The site on this Hymenobacter phage tail protein posed the problem of covering a largely nonpolar surface that was interspersed with polar side chains and exposed backbone. A binder had to fit against both small alanines and bulky aromatic rings without stranding hydrogen-bonding groups. All structures and outcomes were computed, with effects on binding predicted by scoring modelled interfaces rather than measured.

Target sequence: MGGSPYVGEIQIFPFDFAPRGWAQCNGQLLPIAQNAALFSLLGTMYGGDGRTTFALPDMRGRVPVGSGTSPTSGSSYYVGLAGGREGATLSVNSLPAHNHGYQVSNATATSNAPNGTLAAVVPPSVDLNGAPVNILAYAPNPSGLAEDGRAIQPAGGSQPFSVLAPYQTLNFCIALQGVYPSRN

Starting minibinder: MSEEEREEELRELREAVMALYQYGFSEEEVRERMRRVYDRGAFEISEEEFDELLERVLREYFNQ

In silico complex, binder last:
Amino acid sequence: MGGSPYVGEIQIFPFDFAPRGWAQCNGQLLPIAQNAALFSLLGTMYGGDGRTTFALPDMRGRVPVGSGTSPTSGSSYYVGLAGGREGATLSVNSLPAHNHGYQVSNATATSNAPNGTLAAVVPPSVDLNGAPVNILAYAPNPSGLAEDGRAIQPAGGSQPFSVLAPYQTLNFCIALQGVYPSRN
Amino acid sequence: MSEEEREEELRELREAVMALYQYGFSEEEVRERMRRVYDRGAFEISEEEFDELLERVLREYFNQ
Repeated sequence: MGGSPYVGEIQIFPFDFAPRGWAQCNGQLLPIAQNAALFSLLGTMYGGDGRTTFALPDMRGRVPVGSGTSPTSGSSYYVGLAGGREGATLSVNSLPAHNHGYQVSNATATSNAPNGTLAAVVPPSVDLNGAPVNILAYAPNPSGLAEDGRAIQPAGGSQPFSVLAPYQTLNFCIALQGVYPSRN
Repeated sequence: MSEEEREEELRELREAVMALYQYGFSEEEVRERMRRVYDRGAFEISEEEFDELLERVLREYFNQ
């Protein structure tokens, strides 16, 4: 629909420039002196020093969110609030509780080389009289002791990852000038 | 200040009042917001001149 805008109206355009009388919503500072009408509506809710300047909304890399108290979370989303993030990094506090099994073999050991093998049952032996000797290496009860921490290699690099949904960028612009009806 | 600059400030004052009027603000709400706008340095005219001009413009929009 082709009507002229009210001051402060935001529109989304498919081209990469702001039409005459509009500004892109890029968070830029404007002087109050030349923009009294817009400042009378926005104040400094998007920034600026409120003495000589005020800021426009900054929509770059952001999605609009409805204002008010979220019925789901109870969070307050007041006009002018900016938040969210494009990426995340997991911390240990964010992981589910988990562990890793330490696998052993119930076979009789066949190698004294650790590379490519599992801890296994020690082979039977004999004493000097030929009597069998078993070498027992395992017990059922934990003691609260641990091997050197290097025994289980670390995993994960704490690299940030994107949380962005698929998106299409369009041009958000705000009207600096509006329609002034004729008066007699 | 020059007459040209004064004419521009009157124009800006009218534009601000009209914008607020179009969004449905009451006369008192417009007065309150325009006071804040003046206090923030939007106009170079004196406070006395601003108040006089503001009341004139308010009559144009609210009091026929």

Each mutant was built on the best binder so far, called the reference, and compared with it.

The first mutant changed methionine 18 to phenylalanine and arginine 40 to tyrosine. In the first helix, Met18 had rested on target Tyr180; in the second, Arg40 had lain against target Phe39 and Gly50. The mutant was superior by the score and became the reference. Phe18 reached target Val179, Tyr180 and Pro181, Tyr40 kept the arginine's partners, and binder Arg14 gained contact with Tyr180. Broader nonpolar packing plausibly helped, though neither substitution was isolated.

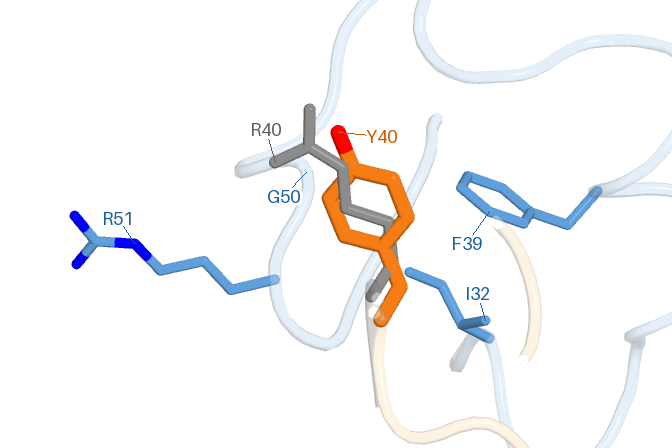
Arginine 40 to tyrosine near target Phe39 and Gly50, with the old side chain gray, the new one orange and target residues blue. Each close-up shows one of several predicted models, with close polar atoms joined by dashes; a bond that most other predictions lack is treated as absent in the text.

Glutamate 12 to histidine was combined with glycine 41 to phenylalanine. Glu12, in the first helix, had touched target Gln34, while Gly41, in the second, had no consistent partner. By the score, the pair was far inferior. No reliable pose emerged; either the lost carboxylate or the added bulk could have been responsible.

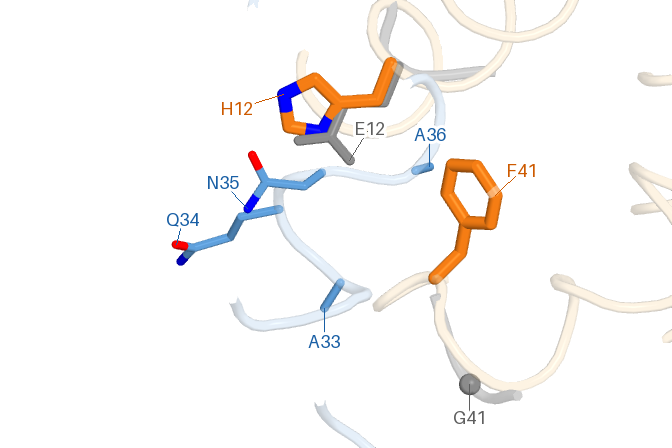
Glutamate 12 to histidine and glycine 41 to phenylalanine, overlaid on the earlier pose near target Ala33 to Ala36.

Glutamate 12 to isoleucine, again replacing the partner of target Gln34, accompanied alanine 16 to glycine, at a residue that had sat on target Ala36 and Ala37. The score placed this mutant far below the reference. Its placement was uncertain. Isoleucine offered no polar group, and glycine removed a packing methyl and may have loosened the helix.

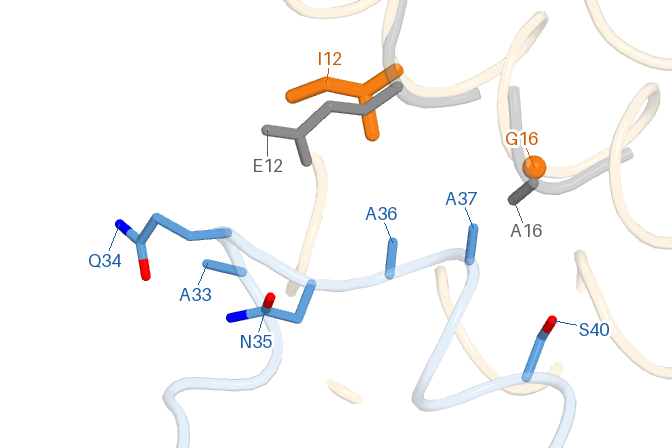
Glutamate 12 to isoleucine and alanine 16 to glycine near target Gln34, Ala36 and Ala37.

Tyrosine 23 to lysine replaced a first-helix ring that had packed against target Tyr6 and Leu41 and hydrogen-bonded to the backbone of Val7. The result was greatly inferior by the score. The binder had no dependable pose, probably because a flexible, charged chain could not reproduce that combination of contacts.

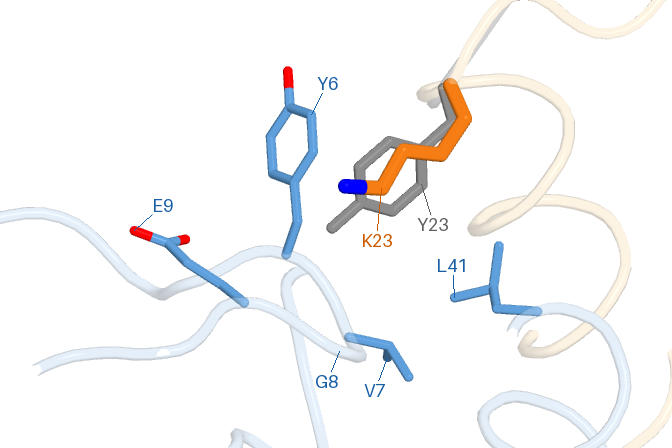
Tyrosine 23 to lysine, overlaid on the earlier pose near target Tyr6, Val7 and Leu41.

Tyrosine 40 to phenylalanine was paired with alanine 42 to histidine. Tyr40 had contacted target Phe39 and Gly50, and Ala42, in the loop after the second helix, had touched target Ile32. Together they proved far inferior by the score. The complex was not confidently modelled, and crowding by histidine could not be separated from loss of the hydroxyl.

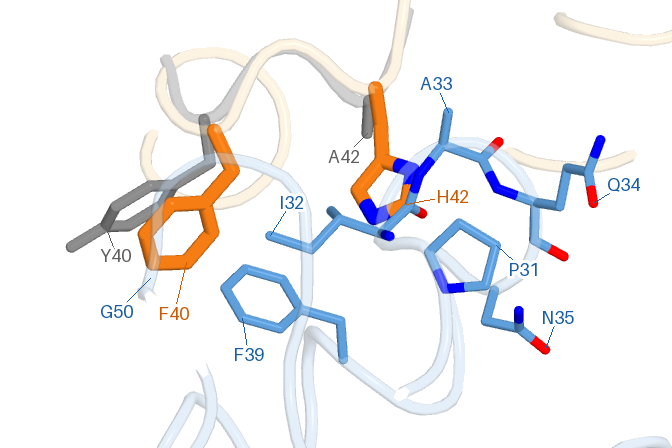
Tyrosine 40 to phenylalanine and alanine 42 to histidine, overlaid on the earlier pose near target Ile32, Phe39 and Gly50.

Alanine 42 to valine, made alone, enlarged the residue beside target Ile32. It too was markedly inferior by the score. No trustworthy pose was found, suggesting little room at this loop position, which could also explain the preceding mutant.

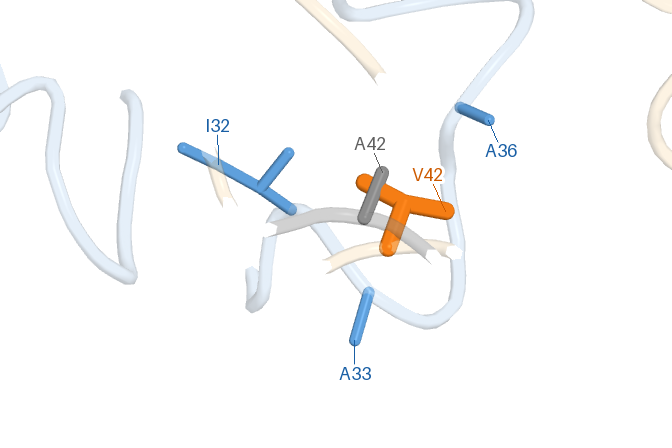
Alanine 42 to valine near target Ile32, Ala33 and Ala36.

Glycine 41 to alanine added a methyl where there had been no persistent target contact. The score rated this mutant superior, and it was carried forward. Ala41 only grazed target Ala33 and Arg51, so the gain may have owed more to alanine's stabilization of the helix than to packing.

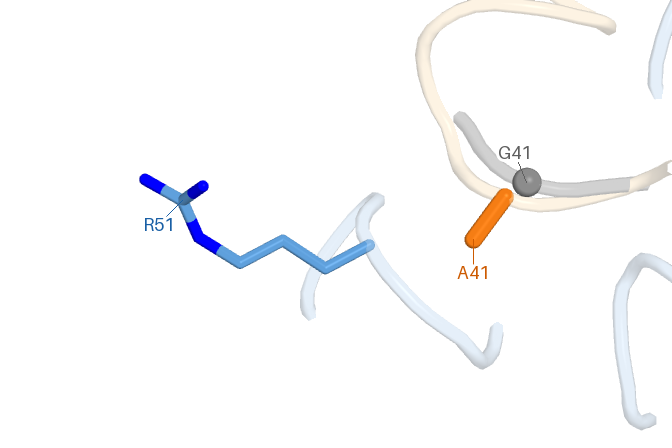
Glycine 41 to alanine near target Arg51.

Leucine 20 to glycine removed a first-helix side chain that had lain on target Ser40 and Leu41. This mutant was far inferior by the score. Its docking was unresolved, consistent with the loss of a closely fitted hydrophobic contact.

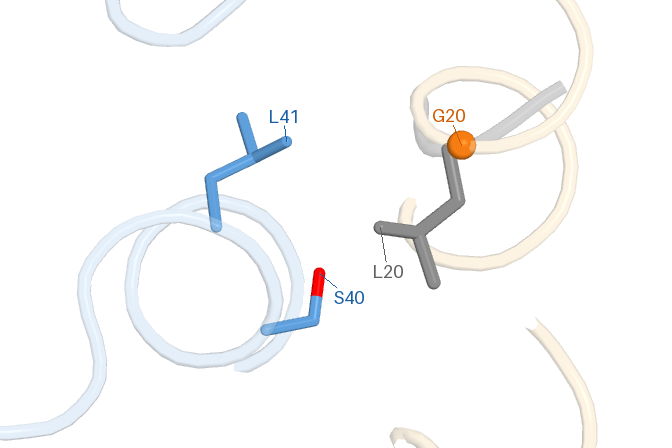
Leucine 20 to glycine, overlaid on the earlier pose near target Ser40 and Leu41.

Tyrosine 23 to isoleucine altered the partner of target Tyr6, Val7 and Leu41. By the score it was much inferior to the reference. No reliable arrangement emerged, implying that hydrophobicity alone could not replace the ring and its hydroxyl.

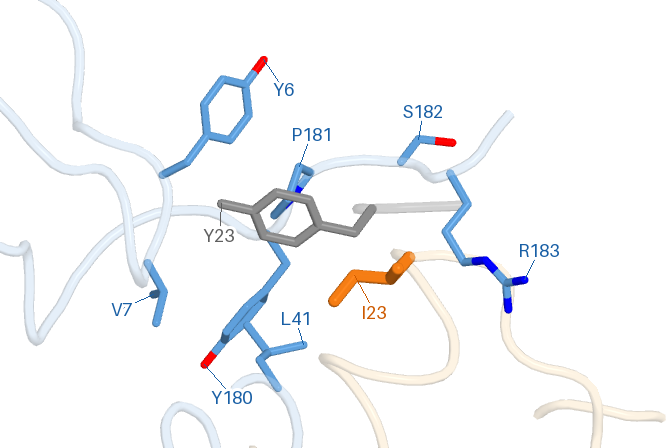
Tyrosine 23 to isoleucine near target Tyr6, Val7 and Leu41.

Alanine 19 to leucine enlarged a first-helix residue that had touched target Val7. A far inferior score followed. The pose was uncertain; the longer chain probably kept the helix from approaching closely.

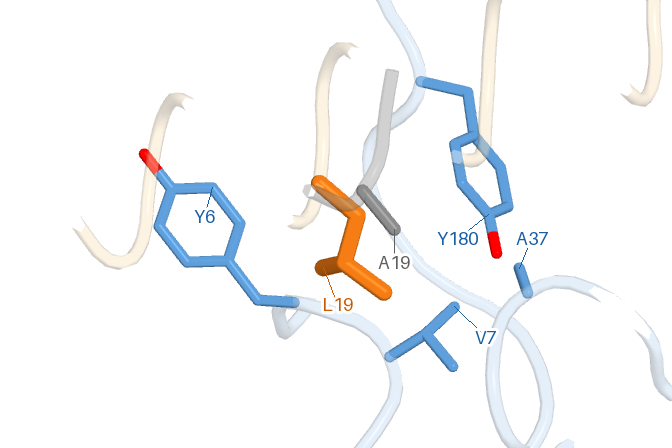
Alanine 19 to leucine near target Tyr6, Val7, Ala37 and Tyr180.

Tyrosine 40 to asparagine exchanged the ring on target Phe39 and Gly50 for a small amide. The score was essentially unchanged, and the reference kept tyrosine. Asn40 held the same partners, while binder Ala41 gained contact with target Ile32. An aromatic ring thus seemed dispensable at position 40.

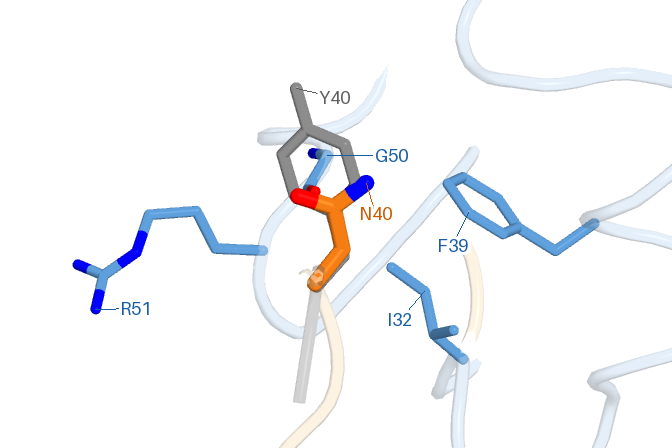
Tyrosine 40 to asparagine near target Ile32, Phe39, Gly50 and Arg51.

Glutamate 12 to aspartate shortened the side chain that had met target Gln34. The mutant was inferior by the score. Asp12 merely brushed target Ala33 and no longer packed on Gln34, suggesting that reach mattered even with the charge preserved.

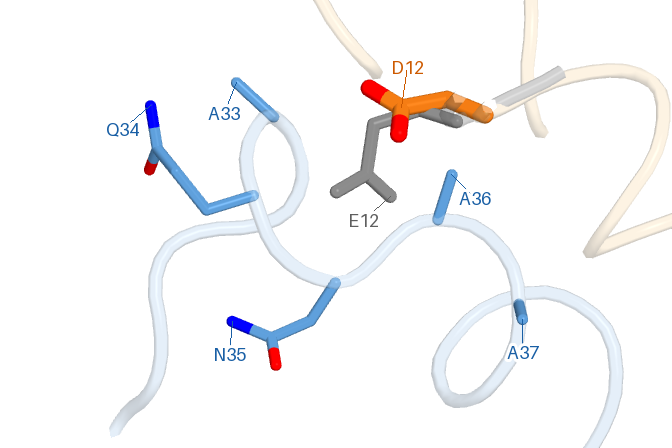
Glutamate 12 to aspartate near target Ala33, Gln34 and Ala36.

Phenylalanine 43 to serine changed a loop residue that had touched target Ala36 in the starting design but had no steady partner in the reference. The score judged it far inferior. Ser43 had no steady partner either, so contacts did not explain the loss; the ring may have supported the binder's own loop.

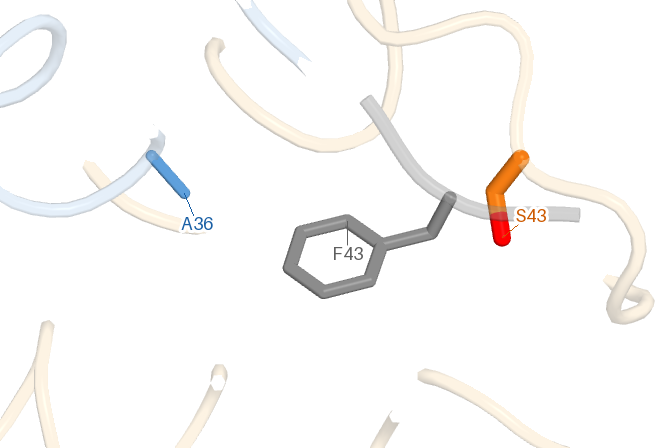
Phenylalanine 43 to serine near target Ala36.

Alanine 16 to valine came with phenylalanine 18 to serine. Ala16 had sat on target Ala36 and Ala37, and Phe18 on target Val179, Tyr180 and Pro181. This combination was greatly inferior by the score. It gave no credible pose, perhaps through crowding at position 16, lost packing at position 18, or both.

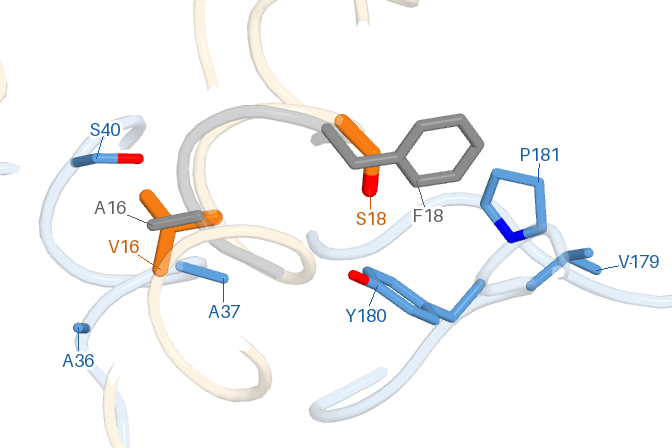
Alanine 16 to valine and phenylalanine 18 to serine, overlaid on the earlier pose near target Ala36, Ala37 and Tyr180.

Phenylalanine 18 to methionine and tyrosine 23 to histidine altered the rings facing target Val179 to Pro181 and target Tyr6, Val7 and Leu41, respectively. By the score, the mutant was far inferior. Its pose was undetermined. Because the starting design had accommodated Met18, the likelier cause was histidine, perhaps too short to reach the Val7 backbone.

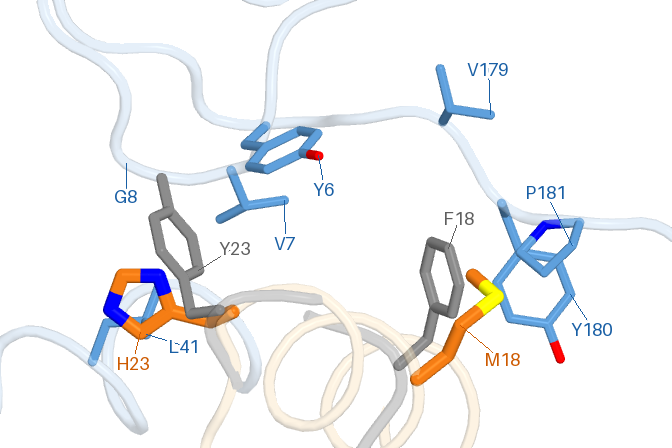
Phenylalanine 18 to methionine and tyrosine 23 to histidine, overlaid on the earlier pose near target Tyr6, Val7, Leu41 and Tyr180.

Phenylalanine 43 to tyrosine added a hydroxyl to the loop ring that had lacked a stable target contact. Far superior by the score, this mutant became the reference. Tyr43 packed on target Ala33 and hydrogen-bonded to its backbone. Binder Tyr61 also gained contact with target Arg183, while binder Tyr40 lost Gly50. The ring presumably held the hydroxyl where serine's could not reach, anchoring the loop.

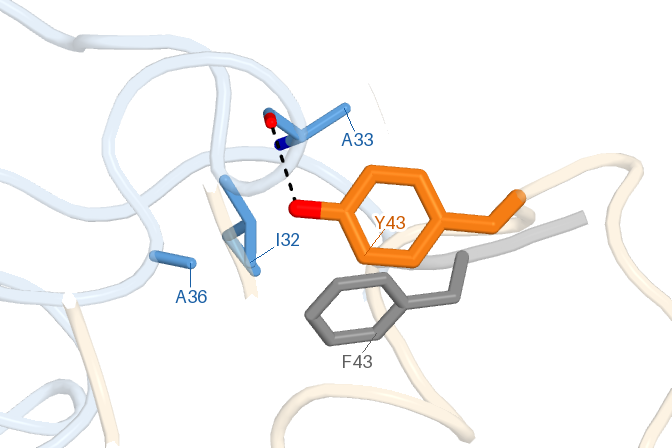
Phenylalanine 43 to tyrosine near target Ile32, Ala33 and Ala36.

Leucine 20 to methionine was joined by valine 37 to threonine. Leu20 had contacted target Ser40 and Leu41, and Val37, in the second helix, target Ala36, Phe39 and Ser40. The pair was far inferior by the score. No convincing pose resulted; methionine's different shape or threonine's polarity may have disturbed this shared patch.

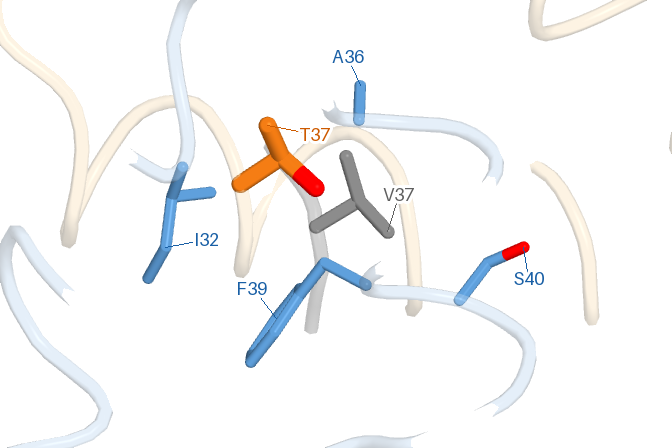
Valine 37 to threonine near target Ala36, Phe39 and Ser40.

The best design therefore carried Phe18, Tyr40, Ala41 and Tyr43. It was far superior to the start by the score, with a confidently predicted interface.

Final minibinder: MSEEEREEELRELREAVFALYQYGFSEEEVRERMRRVYDYAAYEISEEEFDELLERVLREYFNQ

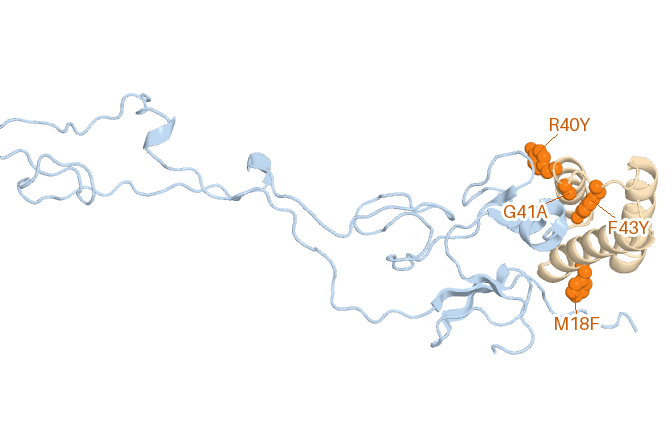
The final complex, with the target pale blue, the binder pale orange and side chains that differ from the start as orange spheres.

Overall, the predictions favored tyrosines at binder positions 23 and 43, each combining ring packing with a hydrogen bond to target backbone, at Val7 and Ala33 respectively. Between them, binder Leu20 and Val37 supplied nonpolar cover for the target stretch from Ala36 to Leu41, and binder Arg33, never varied, bonded to the backbone of target Ser40 and Leu41. Glutamate was preferred at position 12 for its reach to target Gln34. Phe18 appeared to suit target Tyr180 and Pro181, although it was never tested alone, and position 40 accepted either tyrosine or asparagine. Alanine was favored at 19, 41 and 42 and, on evidence from paired substitutions, at 16. The changes to avoid were added bulk at 19 or 42, a shorter acid at 12, loss of the side chain at 20, and replacement of either anchoring tyrosine.